Biochemist: The target is a DUF6036 domain-containing protein from Candidatus Staskawiczbacteria: MEPAELLAKIVEILEDLKIPYAITGGFAISVWGNPRSTNDIDIIVEMAEKNIKPLIKKMTAVKKSIYADEDMVRDATERKGEFNFIDPDMGVKVDFFVLANNPYNKLKIKRAILRDVSGVTKAYFVSPEDLILSKLLWGKESNSWKQREDVKTVLQNSKIKLDYKYIKNWAEKQGTLEILEDLLKNKN

The starting minibinder is: QESSMTDAEEFQFLLEMIIDALKDKIANGEGTPEVIALLDSLENNPEDYTLDDMIDLMVEVYQ

This is the structural model for those sequences.
Amino acid sequence: MEPAELLAKIVEILEDLKIPYAITGGFAISVWGNPRSTNDIDIIVEMAEKNIKPLIKKMTAVKKSIYADEDMVRDATERKGEFNFIDPDMGVKVDFFVLANNPYNKLKIKRAILRDVSGVTKAYFVSPEDLILSKLLWGKESNSWKQREDVKTVLQNSKIKLDYKYIKNWAEKQGTLEILEDLLKNKN
Amino acid sequence: QESSMTDAEEFQFLLEMIIDALKDKIANGEGTPEVIALLDSLENNPEDYTLDDMIDLMVEVYQ
């Protein structure tokens, strides 16, 4: 089973359980920027207590080797943190980022865009603007060259139309505007 | 109290973004009667709106 096929099964589970979600990370960079290999599946979700046991049950039913820790999922749901499912047979990690209840996070989910996943399925992805904003924030906190390169690939993609006013307003509020403006000067 | 200040600041930030976007639509010849009425309502009666209304308007206006 390839990562994209696993992602398709995960998306089906999230939609069946009515868990609001959007795909981010390497799969989103492949959609909005330059395609690149990724073995990790990264998903933002709005989680509630009622979702914990059904999600674990359905995820572990996808493949016998998939491992989940219910206490970790519960802790992440309460603290608005991160939990994962690991398949050691595939060497794949599925990371779920539990969104805190705030206006920007609600906006990210509502702005998610339906896109094709390698011809296997369609799924909701973070918008290209919100992908840039997330990468800028992560790059600021980690001082990561890779995050800035990911942003450059999205900014340079002539096949997508970006709402720069939206990006700049949120970058200013999040404290990443200077990084963004530097990248905009050099996007060519 | 910190939470309360955060909600008011969030509301104001979203309101300003929405108003700016509506004014841009009017300036670009996209000022339908609905856009003009919404701008008037937001500028004169912001207290009629909730934070959730701001989020929904952000989706509609910045789509």
């Amino acid at each position: 089973m390839e990562p994209a096929e696993l992602l398709a099964k995960i998306v089906e589970i999230l939609e069946d359980l009515k868990i609001p979600y959007a795909i981010t990370g390497g799969f989103a960079i492949s959609v909005w920027g330059n395609p690149r290999s990724t073995n990790d599946i990264d998903i933002i979700v709005e989680m509630a207590e009622k979702n914990i046991k059904p999600l674990i049950k359905k995820m572990t039913a996808v493949k016998k080797s998939i491992y989940a820790d219910e206490d970790m999922v519960r802790d992440a749901t309460e603290r608005k943190g991160e939990f994962n499912f690991i398949d050691p047979d595939m060497g794949v990690k599925v990371d779920f980022f539990v969104l805190a209840n705030n206006p920007y996070n609600k906006l990210k989910i509502k702005r998610a865009i339906l896109r094709d996943v390698s011809g296997v399925t369609k799924a909701y992805f973070v918008s290209p603007e919100d992908l840039i904003l997330s990468k800028l924030l992560w790059g600021k906190e980690s001082n990561s060259w890779k995050q800035r390169e990911d942003v450059k690939t999205v900014l340079q993609n002539s096949k997508i139309k970006l709402d720069y006013k939206y990006i700049k307003n949120w970058a200013e509020k999040q404290g990443t505007l200077e990084i963004l403006e530097d990248l905009l000067k050099n996007k060519n | 109290q910190e939470s309360s200040m955060t909600d008011a600041e969030e509301f104001q930030f979203l309101l300003e973004m929405i108003i700016d976007a509506l004014k841009d639509k009017i300036a670009n010849g996209e000022g339908t009667p609905e856009v003009i009425a919404l701008l008037d309502s937001l500028e004169n009666n912001p207290e009629d709106y909730t934070l959730d209304d701001m989020i929904d308007l952000m989706v509609e206006v910045y789509q």

Structural biologist: All structures and effects here come from comparing computer predictions, not from measurements.

Biochemist: What happens with L14Y and D24Q, in the binder's first helix? I'll write those as L14→Y and D24→Q.

Structural biologist: The pair is expected to reduce affinity sharply. Originally, L14 rests against the target's W170 and D24 forms a salt bridge with its K165, but the mutant cannot be placed reliably. Tyrosine may crowd the tryptophan, and glutamine gives up the charge; either could be responsible.

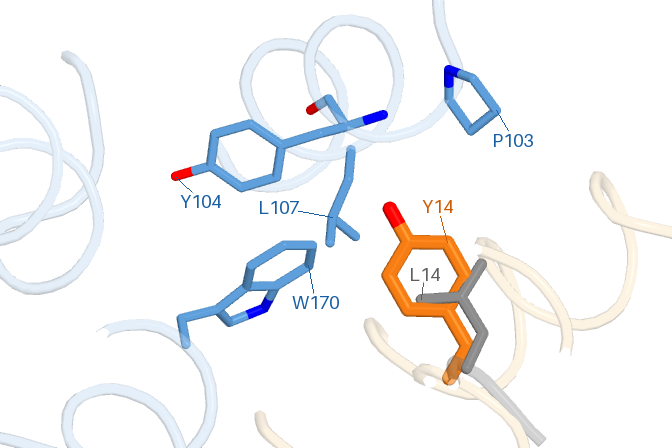
L14→Y near the target's P103, Y104, L107 and W170, with the old side chain gray, the new one orange and target residues blue. Here and below, any dashes link polar atoms that lie close in one sampled model; the text goes by what most predictions agree on, which may be fewer bonds.

Biochemist: Back on the starting sequence, how about M17→D with M58→F?

Structural biologist: That is a much poorer predicted binder, with no dependable binding mode. M17 normally lies against the target's Y166, N169 and W170, while M58, in the third helix, meets its L107 and Y166. Both a charge and a rigid ring could be awkward among those largely nonpolar surfaces.

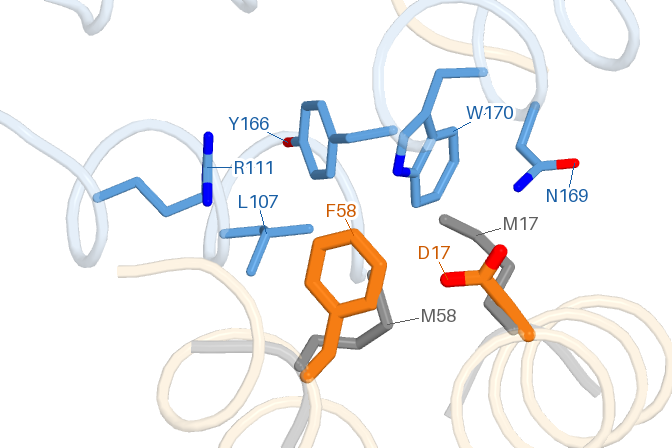
M17→D and M58→F overlaid on the earlier pose, near the target's L107, R111, Y166, N169 and W170.

Biochemist: And M17→K alone?

Structural biologist: Predicted affinity falls steeply, and the binder's placement becomes uncertain. This isolates position 17. Lysine is long and flexible like methionine, but its charged tip probably suits the target's Y166 and W170 rings less well than a neutral thioether.

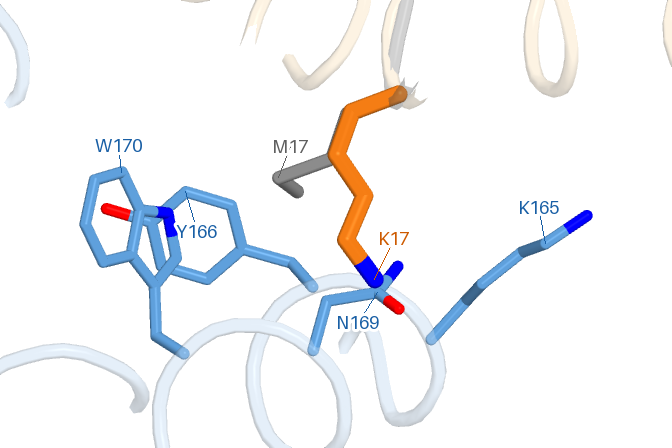
M17→K overlaid on the earlier pose, beside the target's K165, Y166, N169 and W170.

Biochemist: What about F11→Y and L14→M, in the first helix?

Structural biologist: Together they are expected to enhance affinity, so this becomes the parent sequence, the one that further swaps build on. M14 keeps leucine's contact with the target's W170 and also reaches P103, perhaps because an unbranched chain fits more easily. Y11 only grazes P103, where F11 had no consistent contact.

Elsewhere, binder D7 meets the target's N102 and P103, and binder E10 hydrogen-bonds to the backbone of target Y104. The binder's D52 loses its salt bridge to target K106, and its I55 leaves P103. Neither swap can take sole credit.

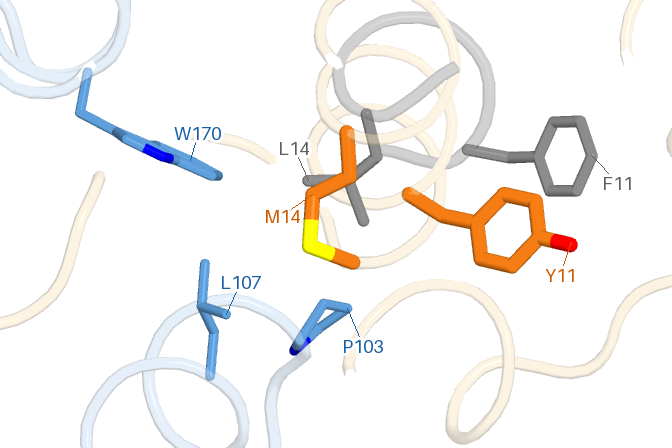
L14→M and F11→Y with the target's P103, L107 and W170.

Biochemist: How does that parent take M17→E plus I55→E?

Structural biologist: A large loss of affinity is predicted, and no convincing complex emerges. In the parent, M17 covers the target's aromatic patch, while I55 in the third helix touches its K106, L107 and K110. Glutamate might pair with those lysines, but both swaps replace hydrophobic contact with a charge that is costly to bury.

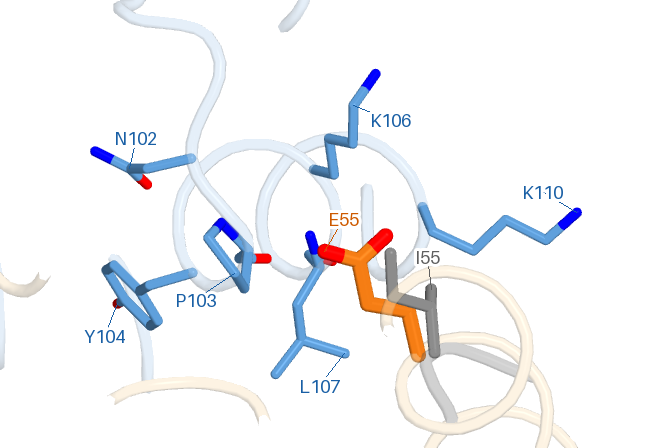
I55→E overlaid on the earlier pose, near the target's N102, P103, Y104, K106, L107 and K110.

Biochemist: Suppose the swaps are D7→E and M17→L.

Structural biologist: The result is a far poorer predicted binder, without a trustworthy pose. The parent's D7 sits by the target's N102 and P103, and glutamate lengthens it. Leucine keeps position 17 hydrophobic, but its branch may fit badly against the target's Y166 and W170. Shape could therefore matter too, though the swap at 7 clouds that inference.

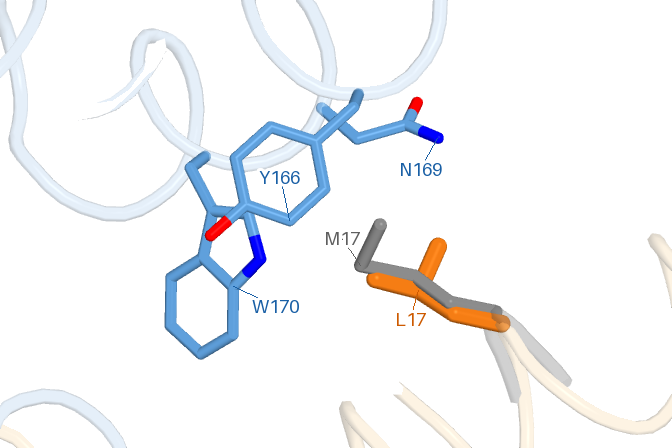
M17→L beside the target's Y166, N169 and W170.

Biochemist: What do E10→R and M58→L do?

Structural biologist: They are expected to reduce affinity greatly, leaving the complex unresolved. Binder E10 touches the target's P103 and hydrogen-bonds to its Y104 backbone; arginine reverses that charge near a lysine-rich surface. Leucine at 58 may also lack methionine's reach toward the target's L107 and Y166.

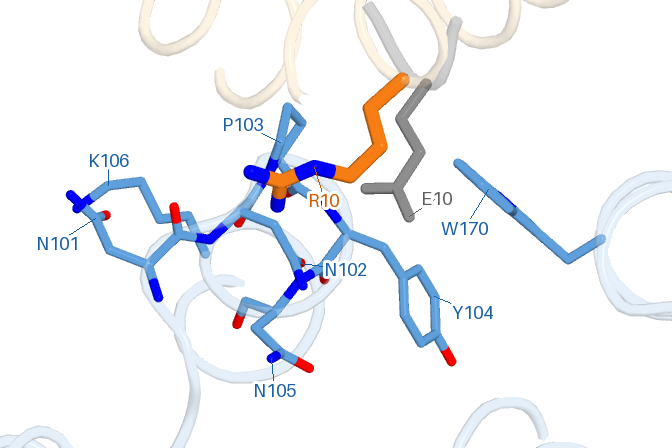
E10→R overlaid on the earlier pose, near the target's N101 through K106 and W170.

Biochemist: And F13→E combined with M58→F?

Structural biologist: Predicted binding is much weaker, and the binder shifts position. F13 had lain against the target's N169, W170 and K173, whereas E13 meets P103. F58 keeps target L107 but trades Y166 for P103 and W170. The binder's S4 and M5 form hydrogen bonds to the backbone of target N101, while M5 leaves K173 and binder D7 leaves N102 and P103. Removing one ring and adding another plausibly disrupts the original fit.

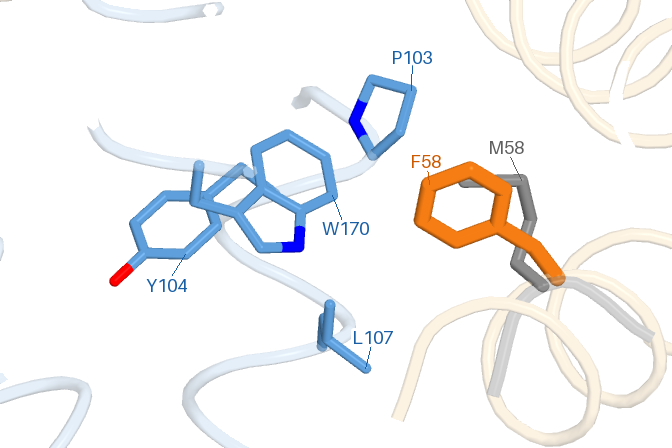
M58→F with the old binder overlaid on the new pose, near the target's P103, Y104, L107 and W170.

Biochemist: How does D7→E fare alongside F13→V?

Structural biologist: This mutant is a much poorer predicted binder and has no well-defined placement. Valine is probably too short to replace F13's broad contact with the target's N169, W170 and K173, and it favors helices less. The longer acid at 7, by the target's N102 and P103, could also contribute.

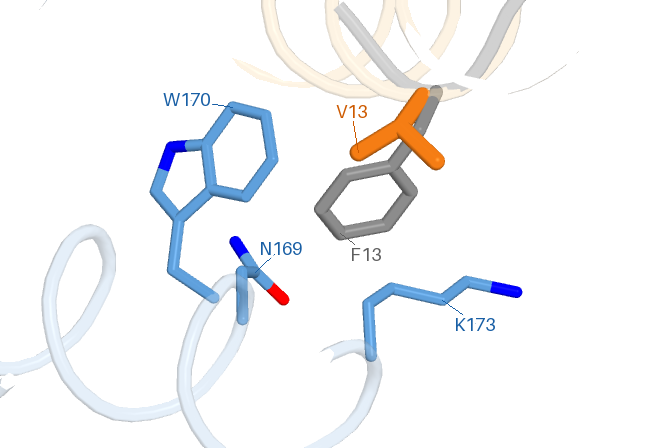
F13→V overlaid on the earlier pose, beside the target's N169, W170 and K173.

Biochemist: What of Q1→S at the binder's N-terminus, with E10→M?

Structural biologist: These are expected to enhance affinity, and both enter the parent sequence. Q1 only brushed the target's L137 and W138, and serine makes no lasting contact. M10 gives up the hydrogen bond to target Y104 but keeps P103 and adds W170. That nonpolar contact may help, although the swaps aren't separated.

The binder's D52 regains target K106 and its I55 returns to P103, while binder D7 loses N102 and P103, and binder D20 loses a salt bridge to target K165.

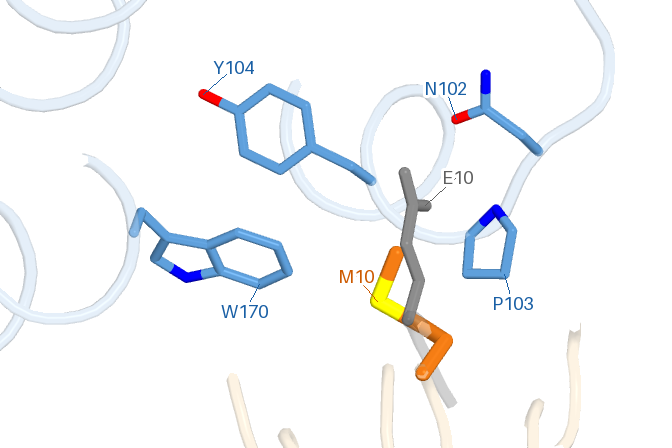
E10→M among the target's N102, P103, Y104 and W170.

Biochemist: From there, what about M10→S and D56→N?

Structural biologist: Predicted affinity is essentially unchanged, and the parent stays. S10 touches the target's P103 but no longer W170. In the third helix, N56 hydrogen-bonds to target K110 in place of aspartate's salt bridge, and binder D52 loses its bridge to K106. Apparently neither methionine at 10 nor a charge at 56 is indispensable.

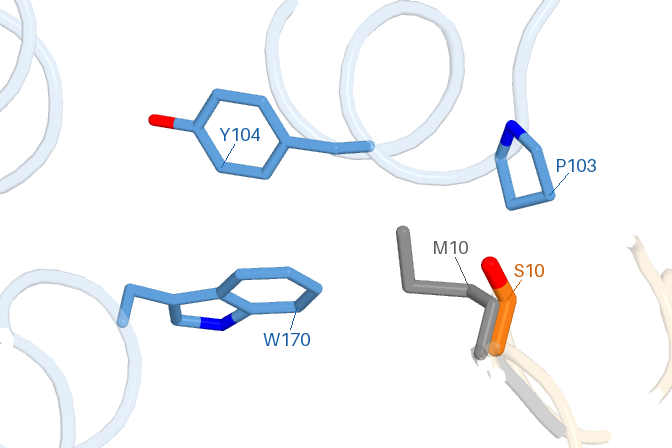
M10→S near the target's P103, Y104 and W170.

Biochemist: What does F13→M do by itself?

Structural biologist: It is expected to reduce affinity substantially. Methionine still touches the target's N169, W170 and K173, so those contacts don't explain the drop. Nearby, binder M10 loses W170 and gains N102, binder I55 trades P103 for K110, and the D52 bridge to target K106 disappears. My inference is that a flat, rigid ring supports this interface better than a flexible chain.

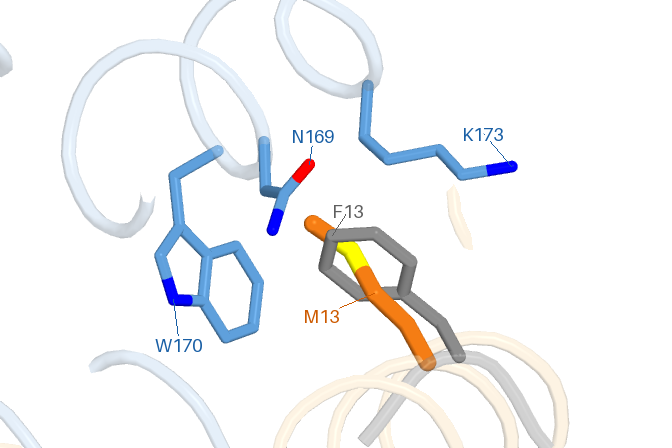
F13→M against the target's N169, W170 and K173.

Biochemist: And S1→H together with I55→M?

Structural biologist: That gives a far poorer predicted binder, whose position on the target is uncertain. The parent's S1 has no regular partner, whereas I55 nestles against the target's P103, K106 and L107. I suspect the loss of isoleucine's compact, branched shape, but histidine can't be excluded.

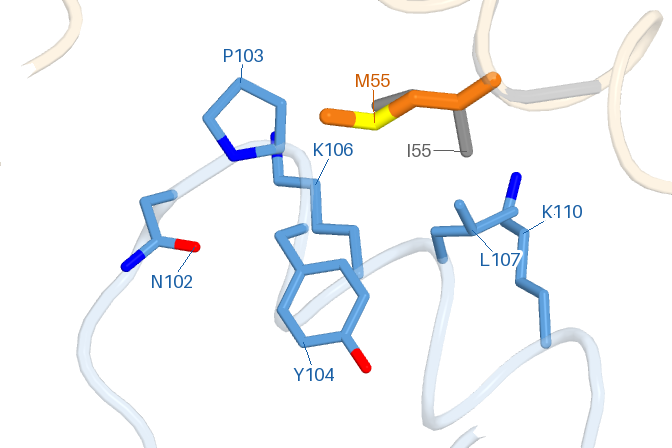
I55→M overlaid on the earlier pose, near the target's N102, P103, Y104, K106, L107 and K110.

Biochemist: How about just S1→A?

Structural biologist: Expected affinity stays about level, so serine remains. Neither side chain engages the target consistently, which suggests the hydroxyl contributes little.

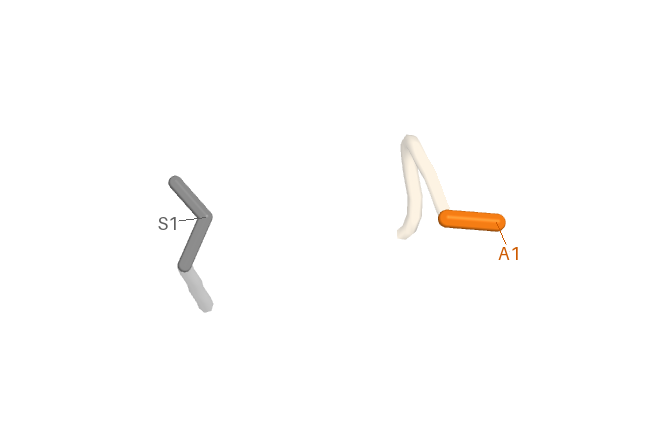
S1→A with the old binder overlaid on the new pose and no target residue close enough to draw.

Biochemist: What follows from D56→W in the third helix?

Structural biologist: It is a poorer predicted binder. Tryptophan leans against the target's K110 instead of forming a salt bridge. Binder D52 also loses target K106, though binder D20 regains K165 and binder I55 adds K110. Since asparagine was tolerated in a paired swap, the trouble is probably bulk or the missing polar bond, more than charge alone.

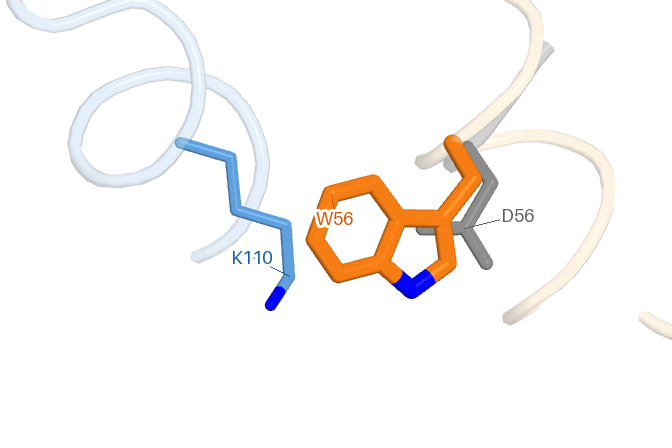
D56→W beside the target's K110.

Biochemist: And E2→P, in the N-terminal loop?

Structural biologist: That swap is expected to enhance affinity and joins the parent sequence. Glutamate touched the target's Y104 and hydrogen-bonded to its Q174. Proline gives up that bond but fits against Y104, W170, K173 and Q174, while binder S1 gains a backbone-to-backbone hydrogen bond with K173. Proline's ring suits aromatic neighbors, and its rigidity may hold the loop in place.

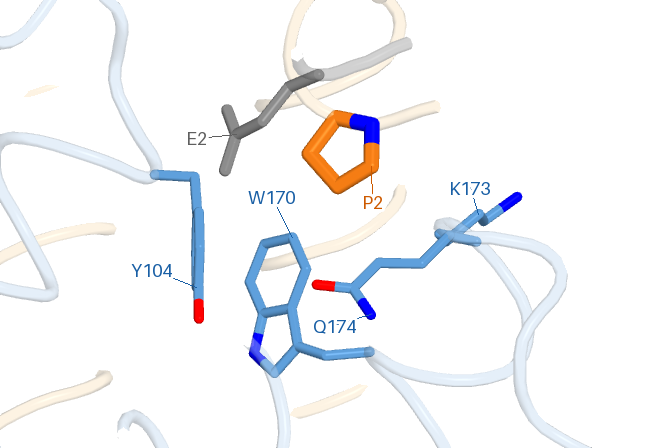
E2→P with the old binder overlaid on the new pose, among the target's Y104, W170, K173 and Q174.

Biochemist: What about D7→N with M10→H?

Structural biologist: The combination is expected to reduce affinity, so it isn't kept. N7 sits more firmly against the target's P103 than aspartate did, and H10 adds N102 and Y104 to methionine's P103 and W170. The extra contacts don't explain the decline; partly burying polar groups might.

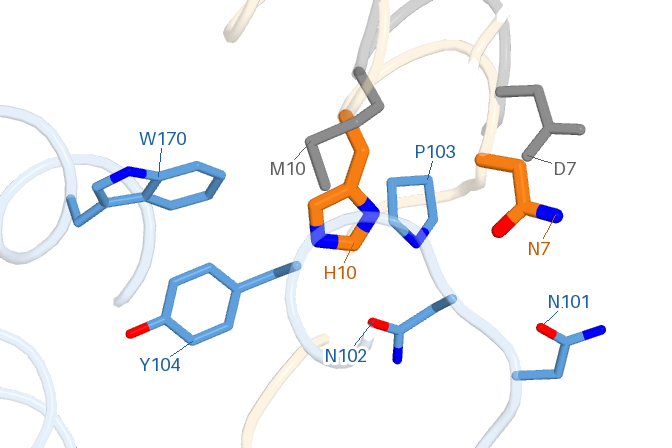
M10→H and D7→N near the target's N101, N102, P103, Y104 and W170.

Biochemist: Which design comes out best overall?

Structural biologist: The one carrying Q1→S, E2→P, E10→M, F11→Y and L14→M. It is a far better predicted binder than the start, with a confidently modelled interface: SPSSMTDAEMYQFMLEMIIDALKDKIANGEGTPEVIALLDSLENNPEDYTLDDMIDLMVEVYQ

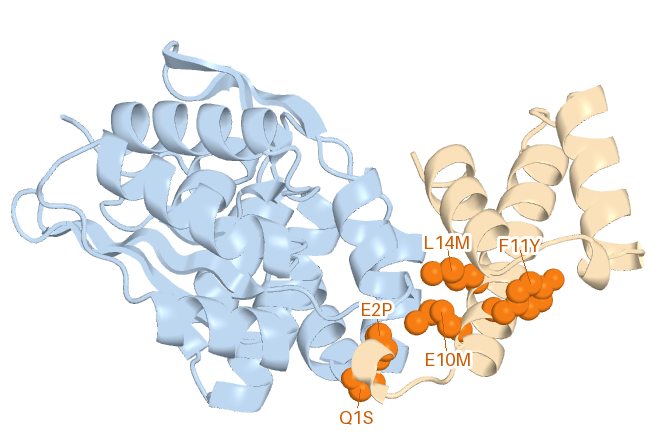
The final complex, with the target pale blue, the binder pale orange and side chains that differ from the start as orange spheres.

Biochemist: So what does this target want from a binder?

Structural biologist: The predictions favor nonpolar cover for the target's P103, L107, Y166 and W170. On the binder, that means phenylalanine at 13 and methionine at 17, where single swaps are very costly, plus proline at 2 against the target's Y104 and W170. Methionines at 10, 14 and 58 and isoleucine at 55 complete the patch, though the evidence for them comes from paired swaps, and 10 also tolerates serine.

Around the edge, the favored design sets aspartates at 20 and 24 against target K165 and a small polar residue at 56 against K110, while binder Y62 touches the target's D163 and Y166 and hydrogen-bonds to R111. The predictions argue against charges at 13, 17 or 55, tryptophan at 56, and assuming that one hydrophobic side chain can stand in for another.